Binder design against tRNA threonylcarbamoyladenosine biosynthesis protein TsaE

Target, TsaE from Candidatus Wildermuthbacteria: MKKSIHSSSYKATQRIAKELAQTILKSPKRKGALVLALKGELGAGKTTFVQGLVKGLGIKENVLSPTFLIIKKYKIQDAKYKLQNLYHIDCYRLKSPGELLQLGWKEIIADPNNVVVVEWADHVKSIIPKDAVWLSFFHVRKQPKVRTIVITIPSRGTKL

Starting minibinder: DDEDEVLKSFMEEIYQDDSEEIKAFKKAFEKFLKENGITDEKEQVRYFLSFFFQFFFYLYYFLN

Backbone model:
């Protein structure tokens, strides 16, 4: 399934992310981590989306892209949810997927207690799980506050 | 309000889609609205995005 949402503001982008986060919290347990793979140009709304996602997961910490640290871990502290951790990963500076592998990527995505959000995921596309949800962020010409967010939810071998 | 207009625009686009998966979604959403007595358009818009994610996450990740 692939659908576009046209966000008119940073608040709308955060609202979309919050609704997705609430759905993720209520979802059945998975075999591995849920991976949200984000791509788009600088300023296209990726970090704004992550800010809304973090709020929707009930995480109270302020969110900045971990561009230099690459990986930032947040704890999901509400005991009623089966998810335990959010990993915020920024691949902007990475030159190859091997750098992310060396940082423990395989262990992070193998754990079903994790949600993983990856900015600049196209830089490491070859190691992104096939069942990842992709979100592509686009500016809209002549509409500087508008973003198009294309959401792709893959199927597990079912044609739709 | 601005968020509500974004959600309303998305709802309108989905309702114009005639694919079988979207037809099944629309039927399920209309049943949800009826069963919960949700008749107000603004309230329907507020439920739409969350129901959309729940339906397609459940369909794609957990049943297939």
């Amino acid at each position: 399934m692939k659908k576009s949402i046209h966000s008119s503001s940073y608040k709308a982008t955060q609202r979309i992310a919050k609704e997705l986060a609430q759905t993720i919290l209520k979802s059945p347990k998975r075999k591995g981590a849920l991976v949200l793979a984000l791509k788009g140009e600088l300023g296209a709304g990726k970090t704004t989306f992550v800010q809304g996602l973090v709020k929707g997961l009930g995480i109270k910490e302020n969110v900045l892209s971990p561009t230099f640290l690459i990986i930032k871990k947040y704890k999901i502290q509400d005991a009623k949810y089966k998810l335990q951790n959010l990993y915020h990963i920024d691949c902007y500076r990475l030159k190859s997927p091997g750098e992310l592998l060396q940082l423990g990527w395989k262990e992070i995505i193998a754990d079903p207690n994790n949600v993983v959000v990856v900015e600049w995921a196209d830089h490491v596309k070859s190691i992104i799980p096939k069942d990842a949800v992709w979100l592509s962020f686009f500016h809209v010409r002549k509409q500087p506050k508008v973003r198009t967010i294309v959401i792709t939810i893959p199927s597990r071998g079912t044609k739709l | 309000d601005d968020e509500d207009e974004v959600l309303k625009s998305f709802m309108e686009e989905i309702y114009q889609d005639d694919s079988e998966e979207i037809k099944a979604f629309k039927k399920a959403f209309e049943k949800f609205l009826k069963e919960n007595g949700i008749t107000d358009e603004k309230e329907q818009v507020r439920y739409f995005l969350s129901f959309f994610f729940q339906f397609f996450f459940y369909l794609y990740y957990f049943l297939n």

All structures and binding effects described here are computed predictions, and none is an experimental measurement.

1. Asp17→Tyr/Ile22→Met is predicted to weaken binding relative to the starting design. Both binder residues originally meet target Lys3: Asp17 forms a salt bridge from a loop, and Ile22 rests against it from helix 2. The mutant cannot be placed reliably on the target. Losing the charge pair is a plausible cause, although the two swaps are not separated here. The starting design remains the current lead.

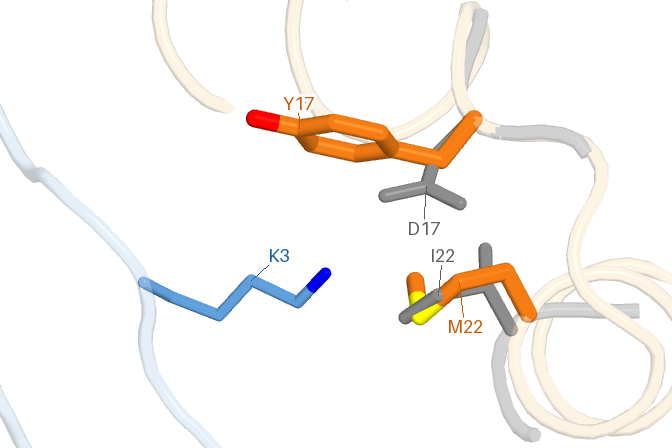
Asp17→Tyr/Ile22→Met near target Lys3, with old side chains in gray, new ones in orange and the target residue in blue. These views use one predicted model apiece and draw its polar contacts as dashes; some don't hold up in repeat predictions, and the text doesn't count them.

2. Phe52→Ile is predicted to diminish binding sharply. The original ring, on binder helix 3, lies against target Met1 and Lys3, and with isoleucine no dependable bound arrangement emerges. Both side chains are hydrophobic, so the site probably needs the reach or flat face of the ring as well as its nonpolar character.

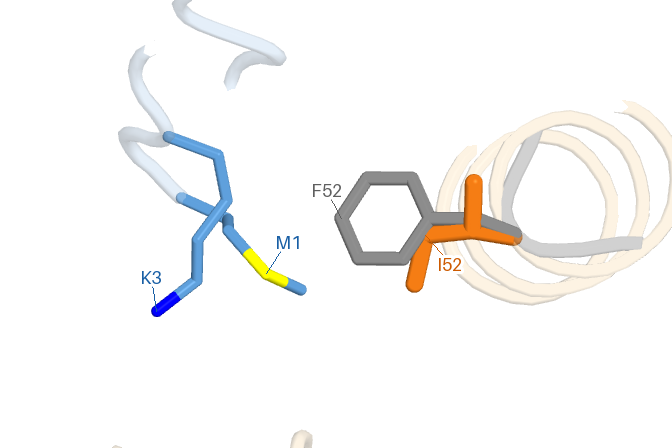
Phe52→Ile beside target Met1 and Lys3.

3. With Val6→Leu/Tyr60→Ser, binding is predicted to weaken. In the current lead, Val6 on helix 1 touches target Ser7 and Ala12, while Tyr60 on helix 3 spreads over target Met1, Ile153, Pro154 and Ser155. The mutant's position on the target is uncertain. Serine offers far less surface than tyrosine, and leucine needs more room than valine, so either swap could contribute.

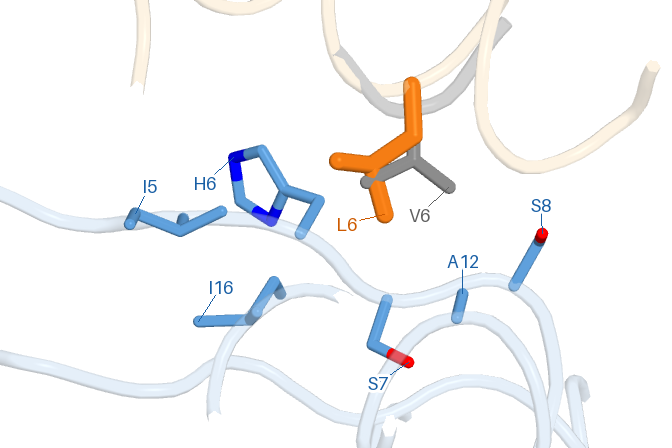
Val6→Leu among target Ile5, His6, Ser7, Ser8, Ala12 and Ile16.

4. Asp17→Arg is predicted to weaken binding greatly. The swap replaces the binder's salt-bridge partner for target Lys3 with another positive charge, and no convincing complex results. Attraction presumably gives way to repulsion. Together with mutant 1, which also removes the aspartate, this suggests that the loop needs a negative charge here.

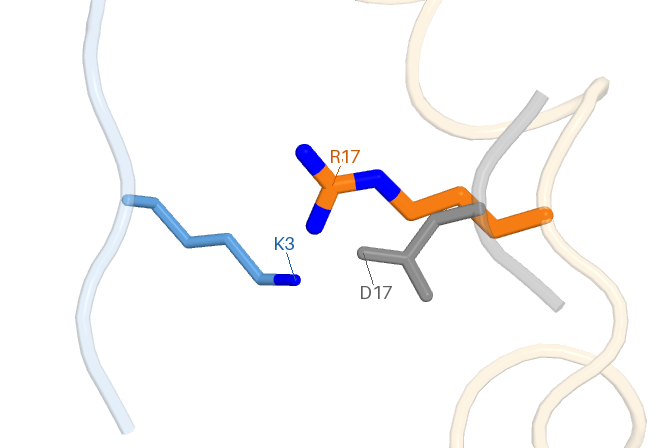
Asp17→Arg next to target Lys3.

5. Glu3→Gln/Leu59→Phe leaves predicted binding essentially unchanged. On binder helix 1, Gln3 sits against target Lys11, Ala12 and Arg15 just as glutamate does, which suggests that the charge is dispensable. On helix 3, Phe59 reaches target Leu160, whereas leucine has no lasting contact. The pair brings no net advantage and is not carried forward.

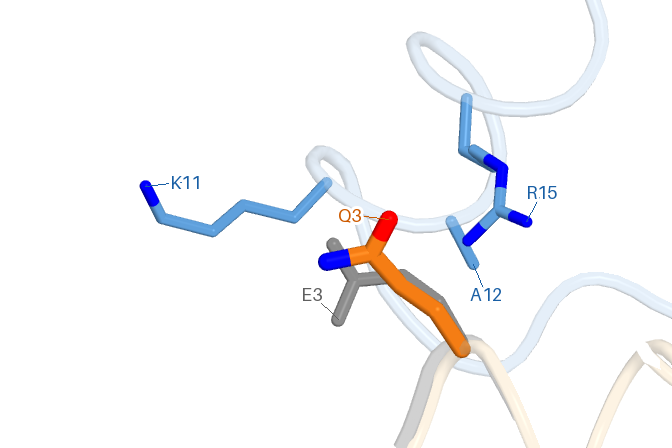
Glu3→Gln with target Lys11, Ala12 and Arg15.

6. The pair Glu3→Asn/Leu59→Ile is predicted to diminish binding. Binder Asn3 hydrogen-bonds to the backbone of target Ala12 and still touches Arg15, but no longer meets Lys11. Binder Ile59 finds no consistent partner. Elsewhere, binder Asp2 loses its hydrogen bonds to target Ser8 and Ser9, and binder Phe10 leaves target Lys3. The shorter residue at position 3 may shift helix 1, though an effect of the other swap cannot be excluded.

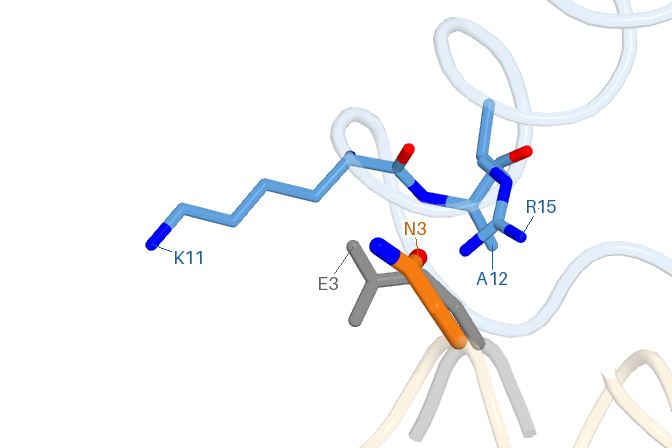
Glu3→Asn alongside target Lys11, Ala12 and Arg15.

7. Phe57→Thr is predicted to weaken binding. From binder helix 3, the phenylalanine covers a hydrophobic patch of target Leu20, Leu34 and Ile153. Threonine gives this up and makes a backbone hydrogen bond to target Arg30. Binder Ser50, Phe56 and Tyr58 gain contacts with target Thr23, Ile153 and Ser27, respectively, while binder Asp2 loses target Ser8 and Ser9, and binder Tyr60 loses target Met1. The rearranged interface apparently cannot make up for the missing ring.

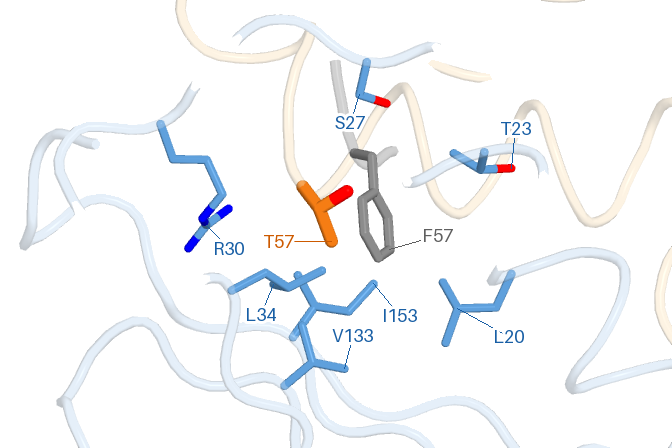
Phe57→Thr amid target residues including Leu20, Arg30, Leu34 and Ile153.

8. Gln54→Asp is predicted to strengthen binding. The glutamine on binder helix 3 only grazes target Thr23, whereas aspartate hydrogen-bonds to it and forms a salt bridge with target Lys26. These residues lie about a turn apart on a target helix, and a carboxylate seems well suited to engage the hydroxyl and the positive amine together. This mutant becomes the current lead.

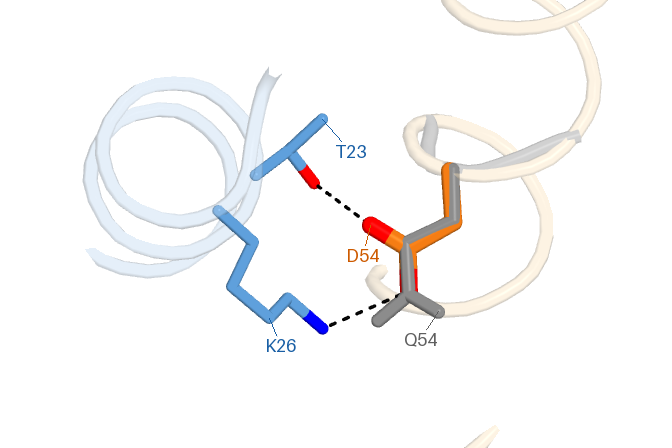
Gln54→Asp facing target Thr23 and Lys26.

9. With Phe10→Ile/Tyr61→Val, binding is predicted to diminish severely. In the current lead, Phe10 on helix 1 lies along the target strand at Lys3, Ser4 and Ile5. Binder Tyr61 on helix 3 contacts target Arg30, Asp131, Val133, Ile153 and Pro154, and hydrogen-bonds to the Asp131 backbone. The mutant has no well-defined binding mode. Shrinking both rings probably costs packing, but the share of each is unknown.

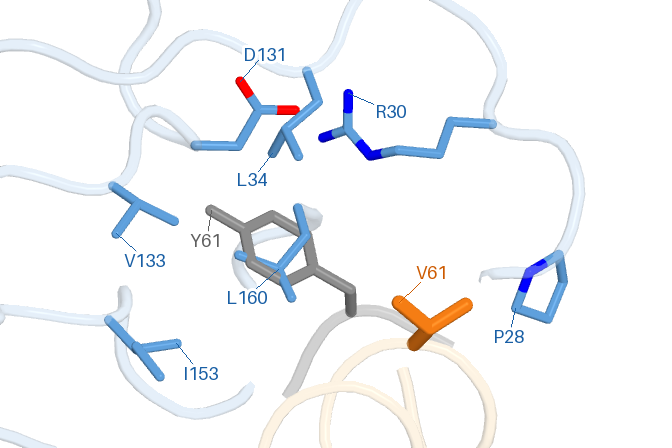
Tyr61→Val near target residues including Arg30, Leu34, Asp131, Val133 and Ile153.

10. Glu21→Arg/Tyr61→Asp is predicted to weaken binding greatly. Before the swaps, Glu21 on binder helix 2 leans on target Met1, and binder Tyr61 fills the site around target Val133 and Ile153. No trustworthy placement is found afterward. Aspartate would bring a negative charge close to those nonpolar residues and to target Asp131, a likely penalty, although the new arginine may also contribute.

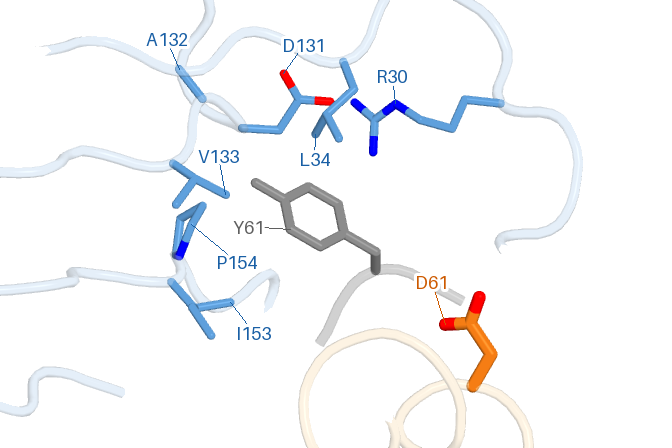
Tyr61→Asp laid onto the current lead's pose, with target residues including Arg30, Asp131, Val133 and Ile153.

11. Ile22→Ser/Leu49→Thr is predicted to diminish binding by a wide margin. In the current lead, Ile22 flanks target Lys3, and Leu49 on helix 3 meets target Ile16 and Glu19. The mutant's complex is too uncertain for contacts to be assigned. Both swaps trade a hydrophobic side chain for a smaller polar one, which could loosen the interface or the binder's own fold, and neither can be singled out.

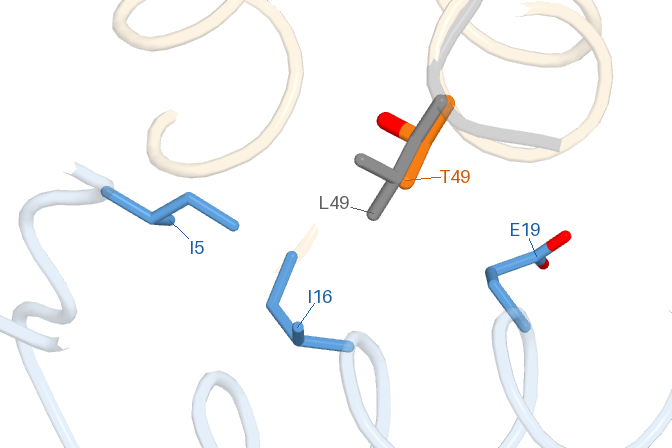
Leu49→Thr with target Ile5, Ile16 and Glu19.

12. For Phe10→Tyr, binding is predicted to weaken drastically. The binder's phenylalanine rests on target Lys3, Ser4 and Ile5, and adding just a hydroxyl leaves it without a reliable docking position. The ring may sit where there is neither room nor a hydrogen-bond partner for that group. Such a close fit would also be consistent with mutant 9, which carries isoleucine here.

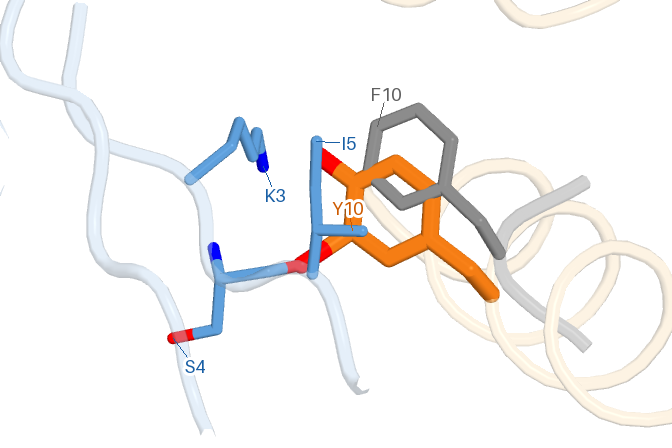
Phe10→Tyr along target Lys3, Ser4 and Ile5.

13. Tyr60→Val is predicted to diminish binding. The binder's tyrosine spans target Met1, Ile153 and Ser155, of which valine retains only Ser155. Binder Phe57 gains contact with target Leu34, while binder Val6 parts from target Ala12. A large side chain seems necessary to reach the target's methionine and isoleucine, a reading that also fits the serine in mutant 3.

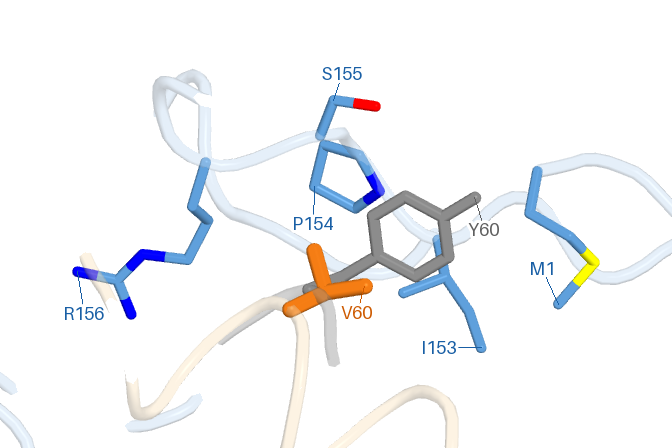
Tyr60→Val beside target Met1, Ile153, Pro154, Ser155 and Arg156.

14. The swap Phe56→Lys is predicted to weaken binding severely. Phe56, on binder helix 3, presses against target Met1, and the lysine mutant settles into no clear bound position. Methionine pairs well with aromatic rings, whereas burying a lysine means stripping water from a charge, which may account for the loss.

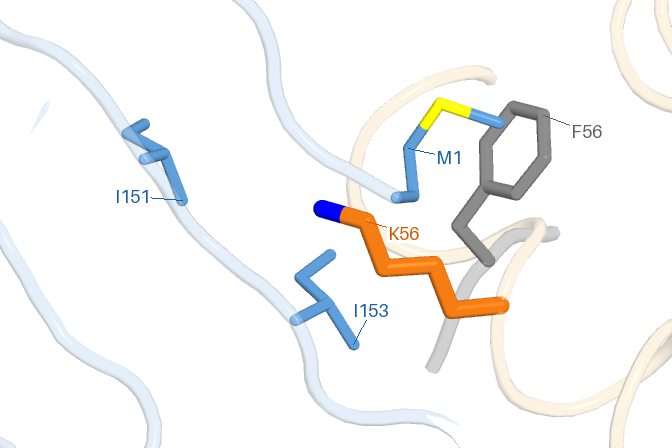
Phe56→Lys superimposed on the current lead's pose, with target Met1, Ile151 and Ile153.

15. Leu7→Ile/Leu63→Gly is predicted to boost binding. On binder helix 1, Leu7 only brushes target Arg15, while isoleucine makes fuller contact with it. In the binder's terminal loop, Leu63 has no persistent partner, and glycine just reaches target Thr158. Closer packing at position 7 or a more flexible tail could be responsible, but these modest contact changes do not settle which. Both swaps pass into the current lead, joining Asp54.

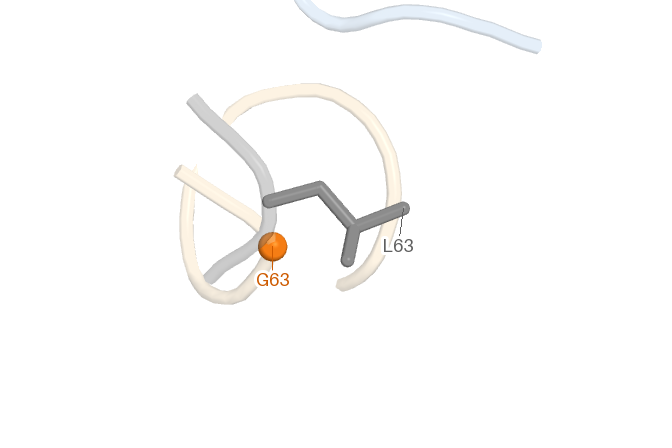
Leu63→Gly, with no target residue near enough to be drawn.

16. With Phe53→Met, binding is predicted to diminish. From binder helix 3, the ring contacts Glu19, Leu20 and Thr23 on the target helix and Ile151 on a target strand. Methionine keeps only Leu20 and Thr23. Its slim, flexible chain is hydrophobic but apparently lacks the breadth to bridge helix and strand.

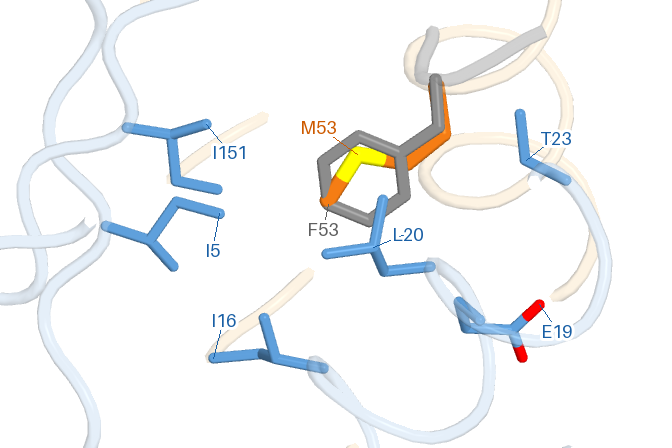
Phe53→Met among target Ile5, Ile16, Glu19, Leu20, Thr23 and Ile151.

17. Tyr61→Ile is predicted to strengthen binding. Isoleucine keeps the contacts with target Val133, Ile153 and Pro154 and makes a backbone hydrogen bond to target Arg30, while giving up target Leu34 and Asp131. Binder Phe62 also gains target Thr23, and binder Leu59 loses a contact with target Leu160. The tyrosine's hydrogen bond thus appears dispensable, and a compact nonpolar residue may seat the helix end better. Valine is chemically similar, so the loss in mutant 9 may stem from the accompanying Phe10 swap or from valine's shorter reach. This mutant becomes the current lead.

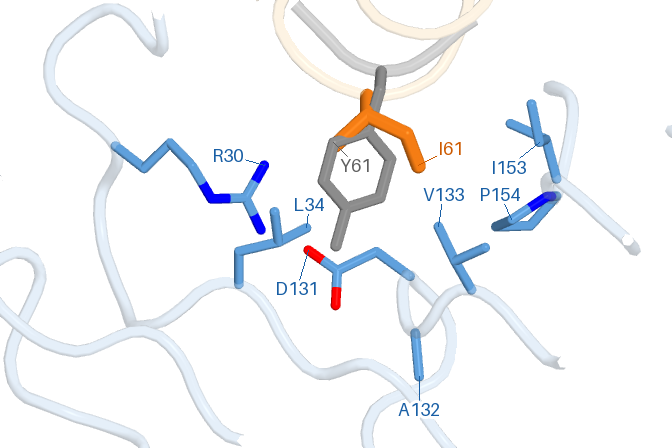
Tyr61→Ile with target residues including Arg30, Asp131, Val133, Ile153 and Pro154.

18. Val6→Trp is predicted to weaken binding. The binder's valine touches target Ser7 and Ala12, whereas tryptophan extends across target Ile5, Ser8, Ala12, Arg15 and Ile16. At the same time, binder Glu3 loses its hold on target Lys11, Ala12 and Arg15. The bulky ring probably wedges the start of helix 1 away, so its wider footprint comes at a neighbor's expense.

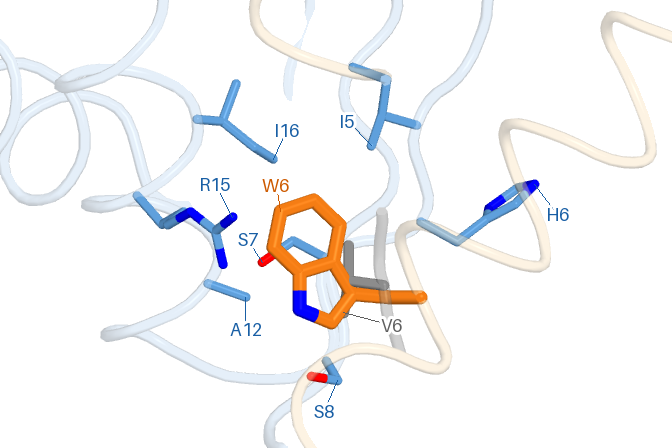
Val6→Trp amid target Ile5, His6, Ser7, Ser8, Ala12, Arg15 and Ile16.

19. Phe10→Pro/Phe53→Tyr is predicted to diminish binding sharply. In the current lead, Phe10 covers target Lys3, Ser4 and Ile5, and binder Phe53 nestles among target Ile16, Glu19, Leu20, Thr23 and Ile151. No credible complex emerges for the mutant. Proline removes a ring and may distort helix 1, while tyrosine brings a hydroxyl into a largely nonpolar site, and their effects cannot be told apart.

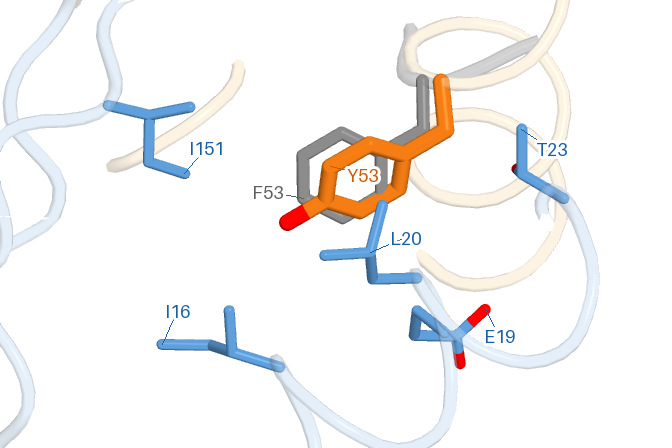
Phe53→Tyr overlaid on the current lead's pose, with target Ile16, Glu19, Leu20, Thr23 and Ile151.

The best design overall is mutant 17, which carries Leu7→Ile/Gln54→Asp/Tyr61→Ile/Leu63→Gly. Together these swaps are predicted to strengthen binding greatly over the starting design, and the interface is modelled with confidence.

Final sequence: DDEDEVIKSFMEEIYQDDSEEIKAFKKAFEKFLKENGITDEKEQVRYFLSFFFDFFFYLYIFGN

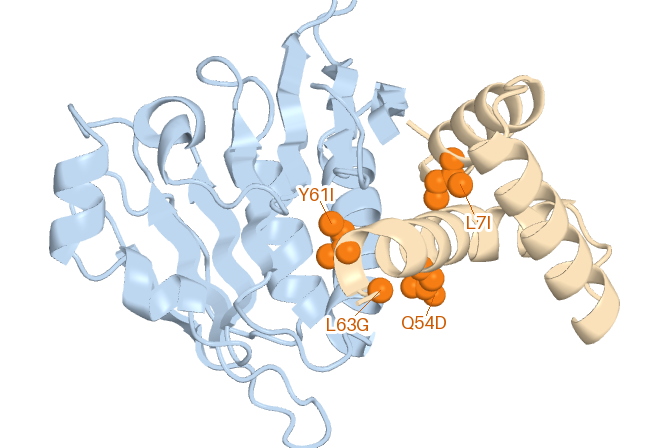
The whole final complex, with the target in pale blue, the binder in pale orange and side chains that differ from the start as orange spheres.

Against this target, the predictions favor a broad hydrophobic face on binder helix 3. Phenylalanine is preferred at positions 52 and 56, against target Met1, and at 53 and 57, around target Leu20. Binder Tyr60 reaches target Met1 and Ile153, while position 61 does better with isoleucine than tyrosine beside target Val133. On helix 1, the predictions favor Phe10 against the target strand and a compact valine at position 6. Binder Ile22 and Leu49 look worth keeping, as do Ile7 and Gly63, although the evidence for them comes only from paired swaps.

Around this core, the predictions favor acidic residues facing the target's lysines: binder Asp17 for target Lys3, and binder Asp54 for target Lys26 and nearby Thr23. They disfavor a positive charge at binder position 17 or 56, an added hydroxyl at 10, a bulky ring at 6, and smaller nonaromatic side chains at 52, 53, 57 or 60.